Biochemist: The target is bacterial acyl carrier protein: MPTEDKLKKIFAEALGIPHGIVDDNLKYAELAEWDSVAHMTLIAAIEEAFDIMMDAEDVIEMSSFVRAKQIVAKYHQ

The starting nanobody, numbered sequentially, is: QVQLVESGGGVVQAGGSLRLSCAASGSGIKIDNMAWYRQAPGNVRRLVAAIAILLNEINYEDSVRGRFTISRDNAENTVSLQMNSLKPEDTAIYYCNVFARPNPRALLRQSWGQGTQVTVSS

The predicted pose of the binder on its target:
């Protein structure tokens, strides 16, 4: 599964939203479903799915689907 | 593994107060989020209040805002919920929830307590 498609599935499941609305316009606290608790659910799901441990600054800065793609790509190297 | 122990539940008259406590234990535990949820009979479990430690945010369900106060004790890895002006609709099982790393090298995991009953009589 391509990394972007895998990440979309994770977002949809963690936020409880249809995967079809997961796109580059999706942003923390602009989408009501993406509040602070949902954020931590998302982080935990990403760490498990990609077997990565994100540092605190990346957790704080993962404020959009676009940023999530960039951050996950950083840990793949 | 993170172990969570809730306490402080009970039976109280409407207008009364209770304080719930939840202690998280584990050698080397690092807690990123602490929260209280509740589940009323016949309903789904819902967020009551949360402290997002990394995001530096505190959030409350609208129906408890101004009546309930969530707080934490960093030294004890303890989260508390002070519940004032209790109403019969606050009757529920209250669950502690944390997102934590069980040790500095572990992935972030969600953990739940067993729940504590709060009953508010009219």
């Amino acid at each position: 599964m391509p990394t972007e498609d895998k990440l979309k599935k994770i977002f949809a499941e963690a936020l409880g939203i249809p995967h079809g609305i997961v796109d580059d316009n999706l942003k923390y606290a602009e989408l009501a479903e993406w509040d602070s608790v949902a954020h931590m659910t998302l982080i935990a799901a990403i760490e498990e799915a990609f077997d990565i441990m994100m540092d605190a600054e990346d957790v704080i800065e993962m404020s959009s689907f676009v940023r999530a793609k960039q951050i996950v790509a950083k840990y793949h190297q | 593994q993170v172990q969570l122990v809730e306490s402080g539940g009970g039976v109280v008259q409407a207008g009364g107060s209770l304080r719930l406590s939840c202690a998280a234990s584990g050698s080397g535990i690092k807690i990123d989020n602490m929260a209280w949820y509740r589940q009323a009979p016949g309903n789904v479990r819902r967020l009551v209040a949360a402290i997002a430690i990394l995001l530096n945010e505190i959030n409350y369900e609208d129906s408890v805002r101004g009546r309930f106060t969530i707080s934490r004790d960093n030294a004890e890895n303890t989260v508390s919920l002070q519940m004032n002006s209790l109403k019969p609709e606050d009757t529920a099982i209250y669950y502690c929830n944390v997102f934590a790393r069980p040790n500095p090298r572990a992935l972030l995991r969600q953990s739940w307590g067993q729940g504590t009953q709060v009953t508010v009589s009219s």

Structural biologist: Nothing here is measured; all structures and effects on binding are a model's predictions.

Biochemist: The binder's Glu57 hydrogen-bonds to target Tyr28, and its Phe99 rests on target Met40, Thr41 and Ala44. How does E57M+F99L look for binding?

Structural biologist: Very poor; predicted binding deteriorates sharply. No reliable pose emerges, so neither mutation can be singled out.

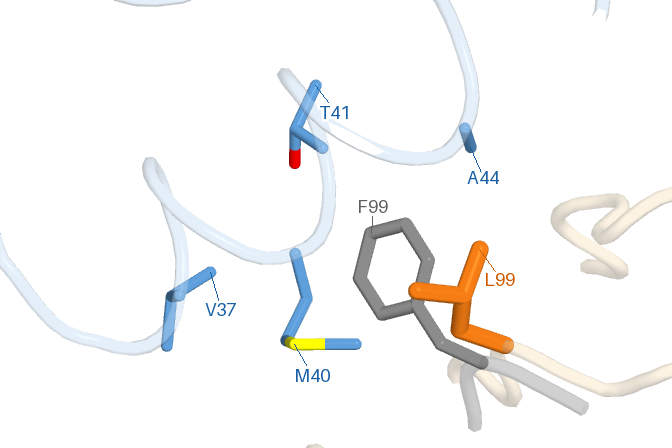
F99L, with the old side chain gray, the new one orange, and target Val37, Met40, Thr41 and Ala44 blue. Dashes in these pictures mark polar contacts in a single prediction; the description keeps to bonds found in a majority of the models.

Biochemist: Binder Leu54 touches target Val59, while binder Arg101 salt-bridges target Glu47 and contacts Met53 and the Met54 backbone. Is the binder worse after L54F+R101L?

Structural biologist: Yes, it is predicted to bind far worse. Its placement is uncertain, though losing the salt bridge may contribute.

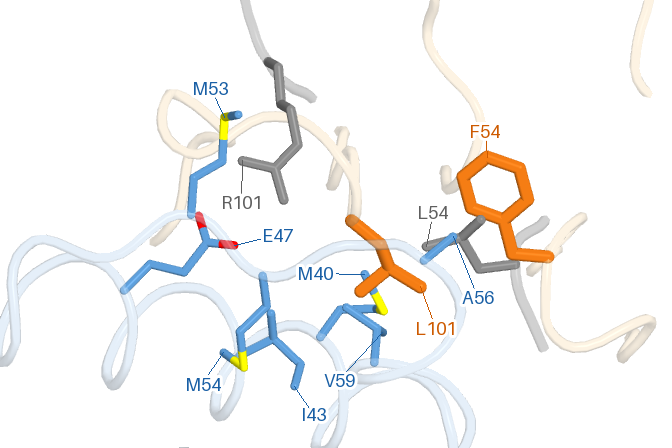
R101L and L54F laid onto the earlier pose, near target Glu47, Met53, Met54 and Val59.

Biochemist: Binder Leu107 lies against target Glu47 and Met53. Is the L54Y+L107N variant worse at binding than the incumbent, still our starting design?

Structural biologist: Yes, it is predicted to be worse. Tyr54 adds target Ala56 and Ile60, but Asn107 loses target Met53. Either mutation could be responsible.

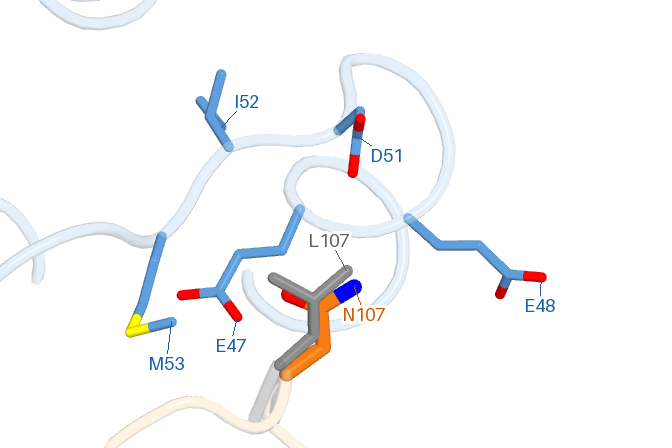
L107N beside target Glu47, Asp51 and Met53.

Biochemist: Replacing those same leucines, how does L54I+L107R look?

Structural biologist: Promising: predicted binding improves, making this the incumbent. Ile54, in CDR2, touches target Met40, Ala56, Val59 and Ile60. Arg107, in CDR3, lies along target Glu47 and Glu48 and salt-bridges Asp51, so its positive charge probably suits this acidic patch.

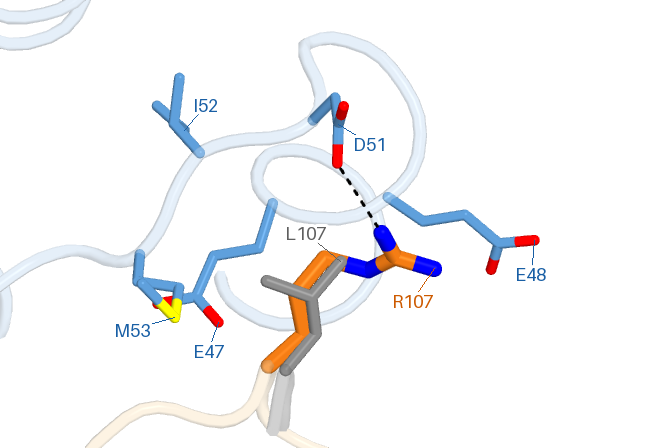
L107R beside target Glu47, Glu48 and Asp51.

Biochemist: With Ile54 on that hydrophobic target surface, is the binder worse after I54M?

Structural biologist: Yes, modelled binding is weaker. Met54 keeps only target Ala56 and Val59, and binder Leu55 also loses target Ile60. An unbranched chain may fill the space less well.

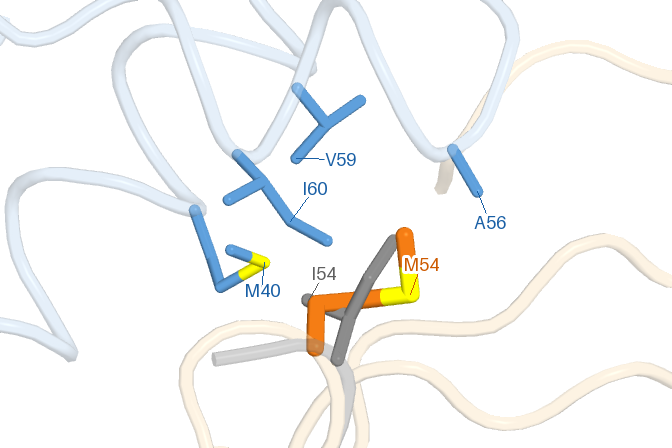
I54M among target Met40, Ala56, Val59 and Ile60.

Biochemist: Binder Phe99 covers target Met40 and Thr41; binder Leu108 touches target Ile43 and Ala44, its backbone hydrogen-bonding to Glu47. Is the F99K+L108Y variant worse than the incumbent?

Structural biologist: Yes, far worse in the prediction, with no dependable pose. Burying lysine's charge could be costly, but the tyrosine may also matter.

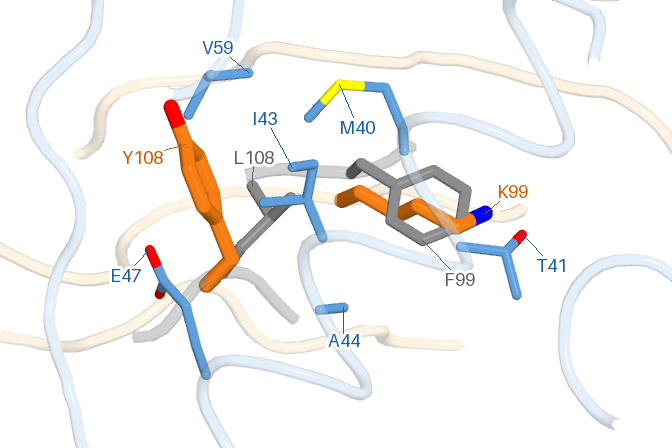
L108Y and F99K near target Met40, Thr41, Ile43 and Ala44.

Biochemist: Binder Leu55 nestles among target Tyr28, Ser36, His39, Met40 and Ile60, and binder Arg107 meets the acidic patch. How does L55S+R107T look?

Structural biologist: Very poor; computed binding falls steeply. Ser55 makes no lasting contact, and Thr107 keeps only target Glu47. Lost hydrophobic packing and lost charge pairing may both contribute.

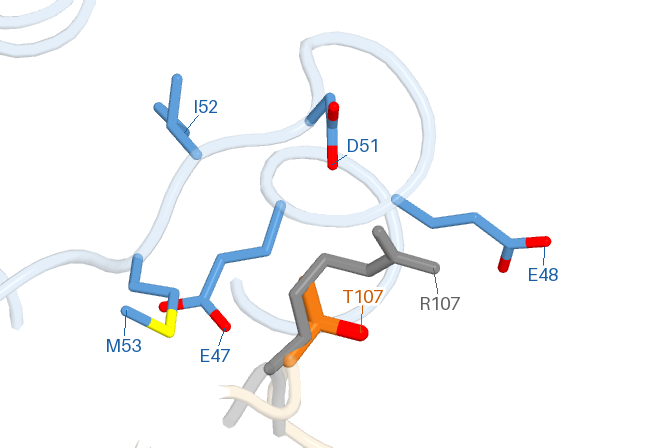
R107T beside target Glu47, Glu48 and Asp51.

Biochemist: In that same Leu55 pocket, is the binder worse after L55W alone?

Structural biologist: Yes, it is expected to bind worse. Trp55 loses target Met40 and Ile60, and neighbouring Ile54 loses target Ala56 and Ile60. The ring seems too bulky, although binder Asn33 gains a hydrogen bond to target Ser36.

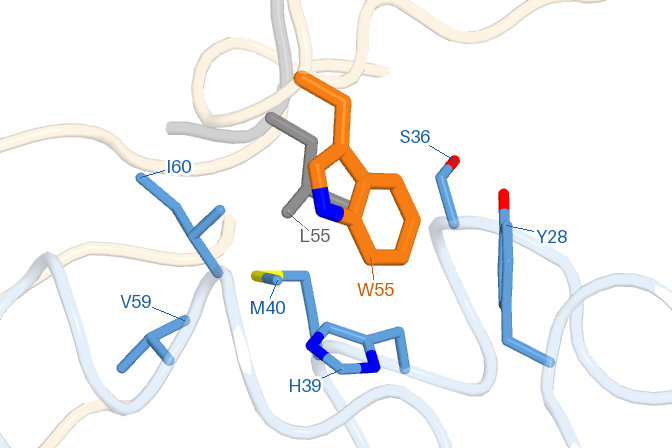
L55W among target Tyr28, Ser36, His39 and Ile60.

Biochemist: L55Y+L108Y replaces the pocket leucine and the one on target Ile43 and Ala44. Is this variant worse than the incumbent?

Structural biologist: Yes, it is predicted to be much worse. Tyr55 hydrogen-bonds to target His39 and the Ile60 backbone, and Tyr108 adds target Met40, but binder Ile54 loses target Met40, Ala56 and Val59. The new bonds apparently cannot repay the disturbed packing.

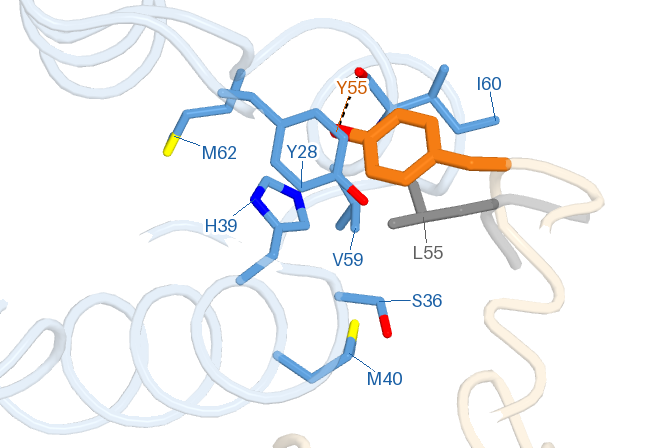
L55Y among target Tyr28, His39 and Ile60.

Biochemist: Binder Ile54 spans target Met40, Ala56, Val59 and Ile60. How does the reversion I54L look?

Structural biologist: Unremarkable, with predicted binding about unchanged, so Ile54 stays. Leucine gives up only target Met40. This suggests that Arg107 supplies most of the earlier gain.

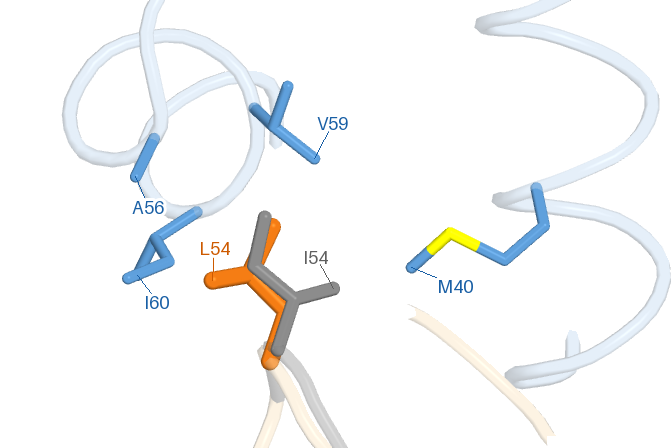
I54L among target Met40, Ala56, Val59 and Ile60.

Biochemist: In the binder's CDR2, Ala52 grazes target Ser36, and Asn59 hydrogen-bonds to it. Is the binder worse after A52L+N59S?

Structural biologist: Yes, modelled binding is far weaker. Leu52 presses on target Ser36 and Val37, Ser59 lacks the hydrogen bond, and binder Leu55 loses target Met40. Crowding is plausible, but the mutations' effects cannot be separated.

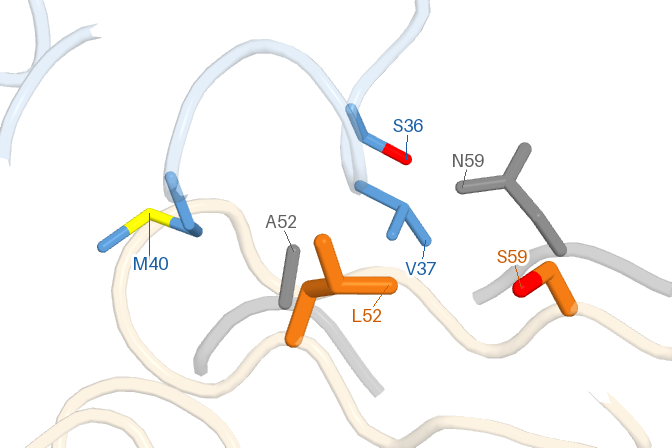
A52L and N59S near target Ser36, Val37 and Met40.

Biochemist: Binder Arg107 pairs with target Asp51. Is the R107Y variant worse than the incumbent?

Structural biologist: Yes, it is computed to be worse. Tyr107 adds target Ile52 and Met53 and hydrogen-bonds to Asp51, but the salt bridge is gone. Charge seems to matter more here than broad contact.

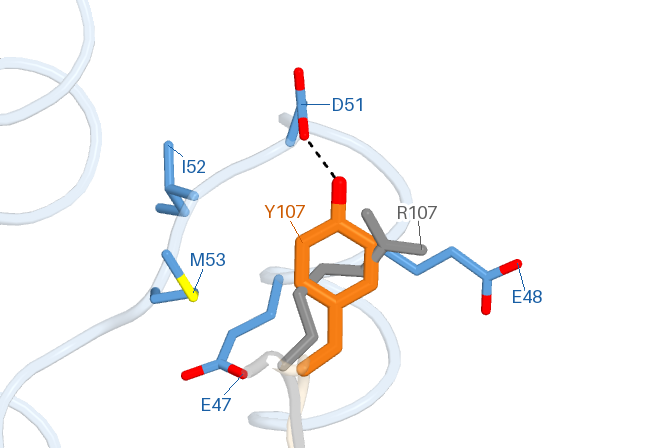
R107Y beside target Glu47, Asp51, Ile52 and Met53.

Biochemist: Returning to binder Ala52, at the edge of target Ser36, how does A52S look?

Structural biologist: Promising: predicted binding improves, and Ser52 joins the incumbent. It still only brushes target Ser36, but binder Asn33 now hydrogen-bonds to that residue. The benefit may be indirect, with the small hydroxyl helping to position its neighbour.

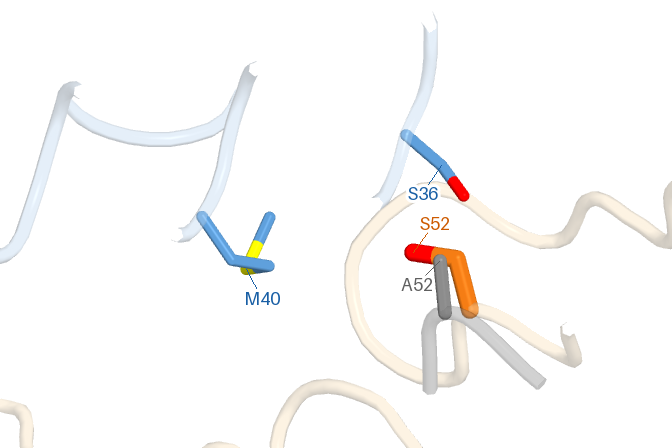
A52S near target Ser36 and Met40.

Biochemist: Ile31, in CDR1, has no persistent contact with the target. Is the binder worse after I31V?

Structural biologist: No, it is predicted to bind about the same. Valine makes no stable contact either, which probably explains the indifference. Ile31 stays.

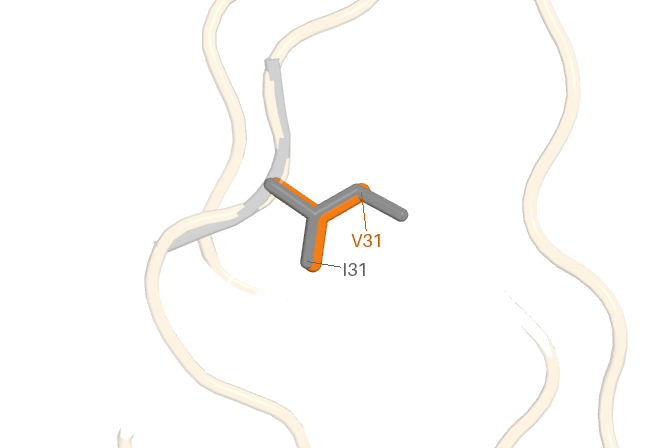
I31V, with no target residue close enough to draw.

Biochemist: Binder Phe99, in CDR3, sits on target Met40 and Thr41. Is the F99I variant worse than the incumbent?

Structural biologist: Yes, far worse, as modelled. Ile99 keeps only target Met40, and contacts shift elsewhere, with binder Asn33 losing its hydrogen bond. The broad, flat ring may steady the whole interface, consistent with both earlier variants that replace it.

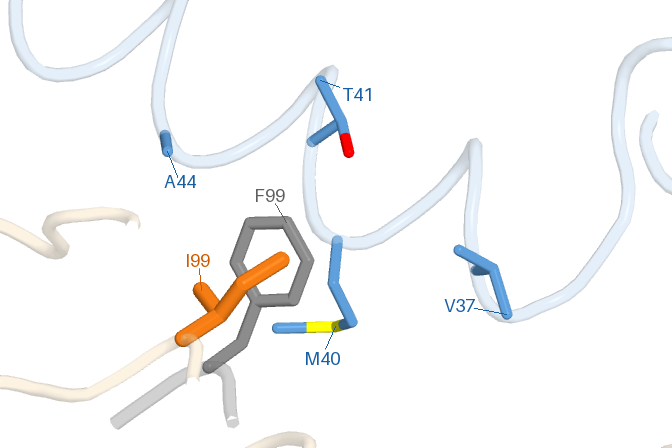
F99I near target Val37, Met40, Thr41 and Ala44.

Biochemist: Back at binder Leu55, in the pocket by target Tyr28 and Met40, how does L55F look?

Structural biologist: Poor; expected binding deteriorates. Phe55 loses target Ser36 and Met40, while binder Ile54 loses target Ala56 and Val59. Like the other aromatics here, it appears to dislodge its neighbour.

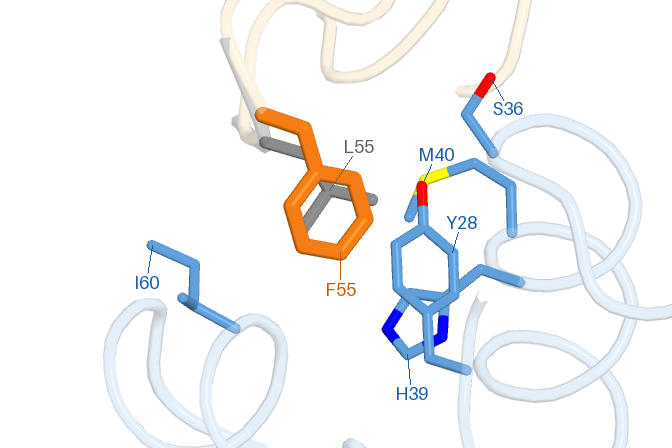
L55F among target Tyr28, His39, Met40 and Ile60.

Biochemist: That neighbour, Ile54, holds target Met40, Ala56, Val59 and Ile60 in the incumbent. Is the binder worse after I54F?

Structural biologist: Yes, it is predicted to bind much worse. Phe54 loses target Met40, but so does the tolerated leucine. Binder Leu55 also loses target Ile60, suggesting crowding, though the contacts hardly explain so large a drop.

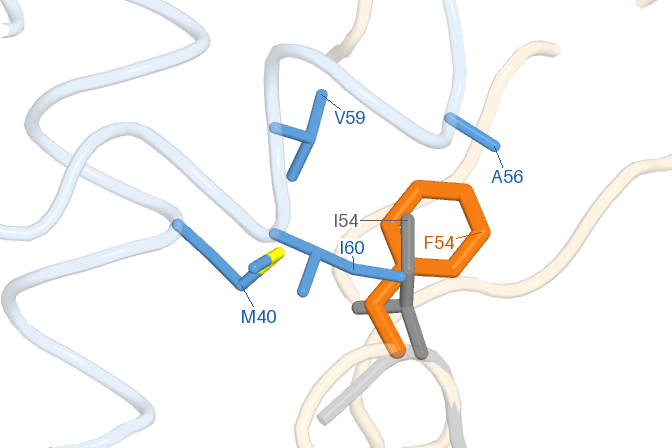
I54F among target Met40, Ala56, Val59 and Ile60.

Biochemist: L55P replaces the leucine reaching from target Tyr28 to Ile60. Is this variant worse than the incumbent?

Structural biologist: Yes, computed binding is far worse. Pro55 merely skims target Tyr28 and His39. Proline probably underfills the pocket and may distort the loop.

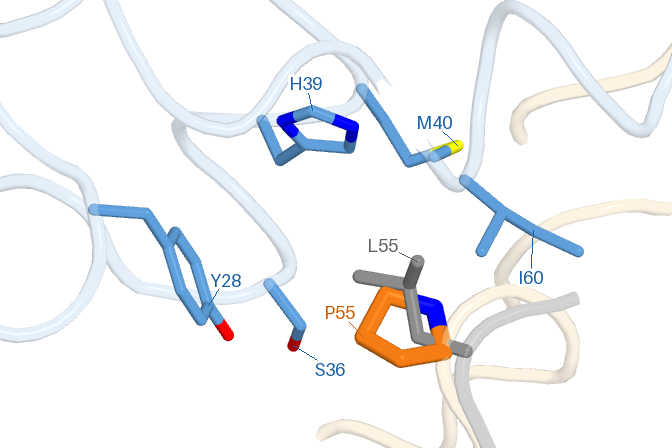
L55P among target Tyr28, Ser36, His39 and Met40.

Biochemist: Binder Asp32, in CDR1, scarcely reaches target Met40. How does D32F look?

Structural biologist: Promising: predicted binding improves, and the mutation is kept. Phe32 settles against target Met40 and Val59, and binder Arg101 regains target Met53. A nonpolar ring likely suits this greasy surface better than a carboxylate.

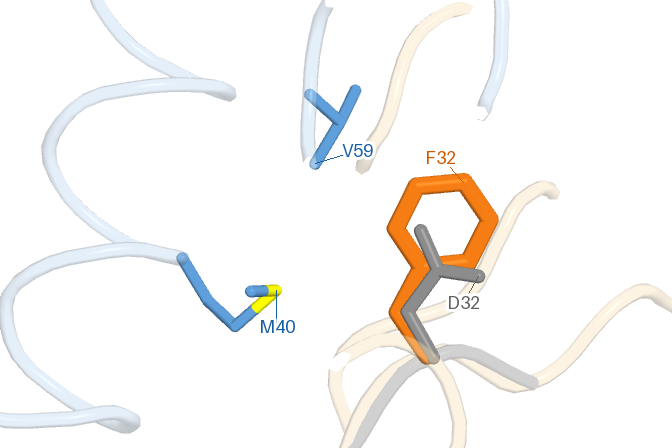
D32F beside target Met40 and Val59.

Biochemist: Which design is best overall?

Structural biologist: The one carrying D32F+A52S+L54I+L107R, predicted to bind far better than the start: QVQLVESGGGVVQAGGSLRLSCAASGSGIKIFNMAWYRQAPGNVRRLVAAISIILNEINYEDSVRGRFTISRDNAENTVSLQMNSLKPEDTAIYYCNVFARPNPRARLRQSWGQGTQVTVSS

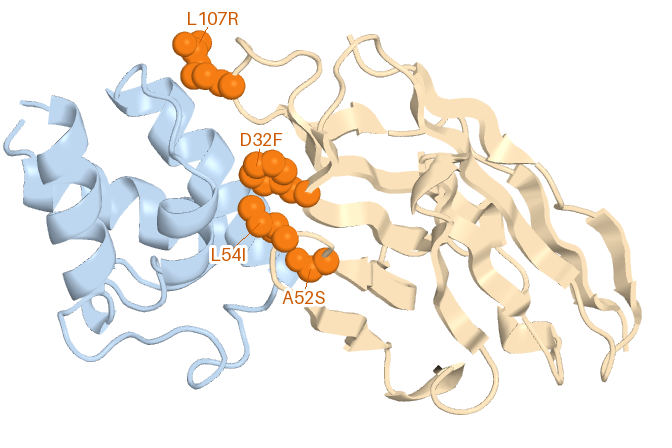
The final complex, with the target pale blue, the binder pale orange, and side chains that differ from the start as orange spheres.

Biochemist: What does this target want from a binder?

Structural biologist: The predictions favor closely fitted hydrophobic side chains around target Met40, Val59 and Ile60: phenylalanine at binder positions 32 and 99, isoleucine or leucine at 54, and leucine at 55. They also favor positive charge at 107, facing target Glu47, Glu48 and Asp51, and a small polar serine at 52, near target Ser36. Binder Glu57, Arg101 and Leu108 remain in the interface, though none is mutated alone.

They disfavor aromatics or proline at 55, phenylalanine or methionine at 54, and removing the ring at 99 or the charge at 107. Extra contacts seem to help little when they cost a salt bridge or a neighbour's packing.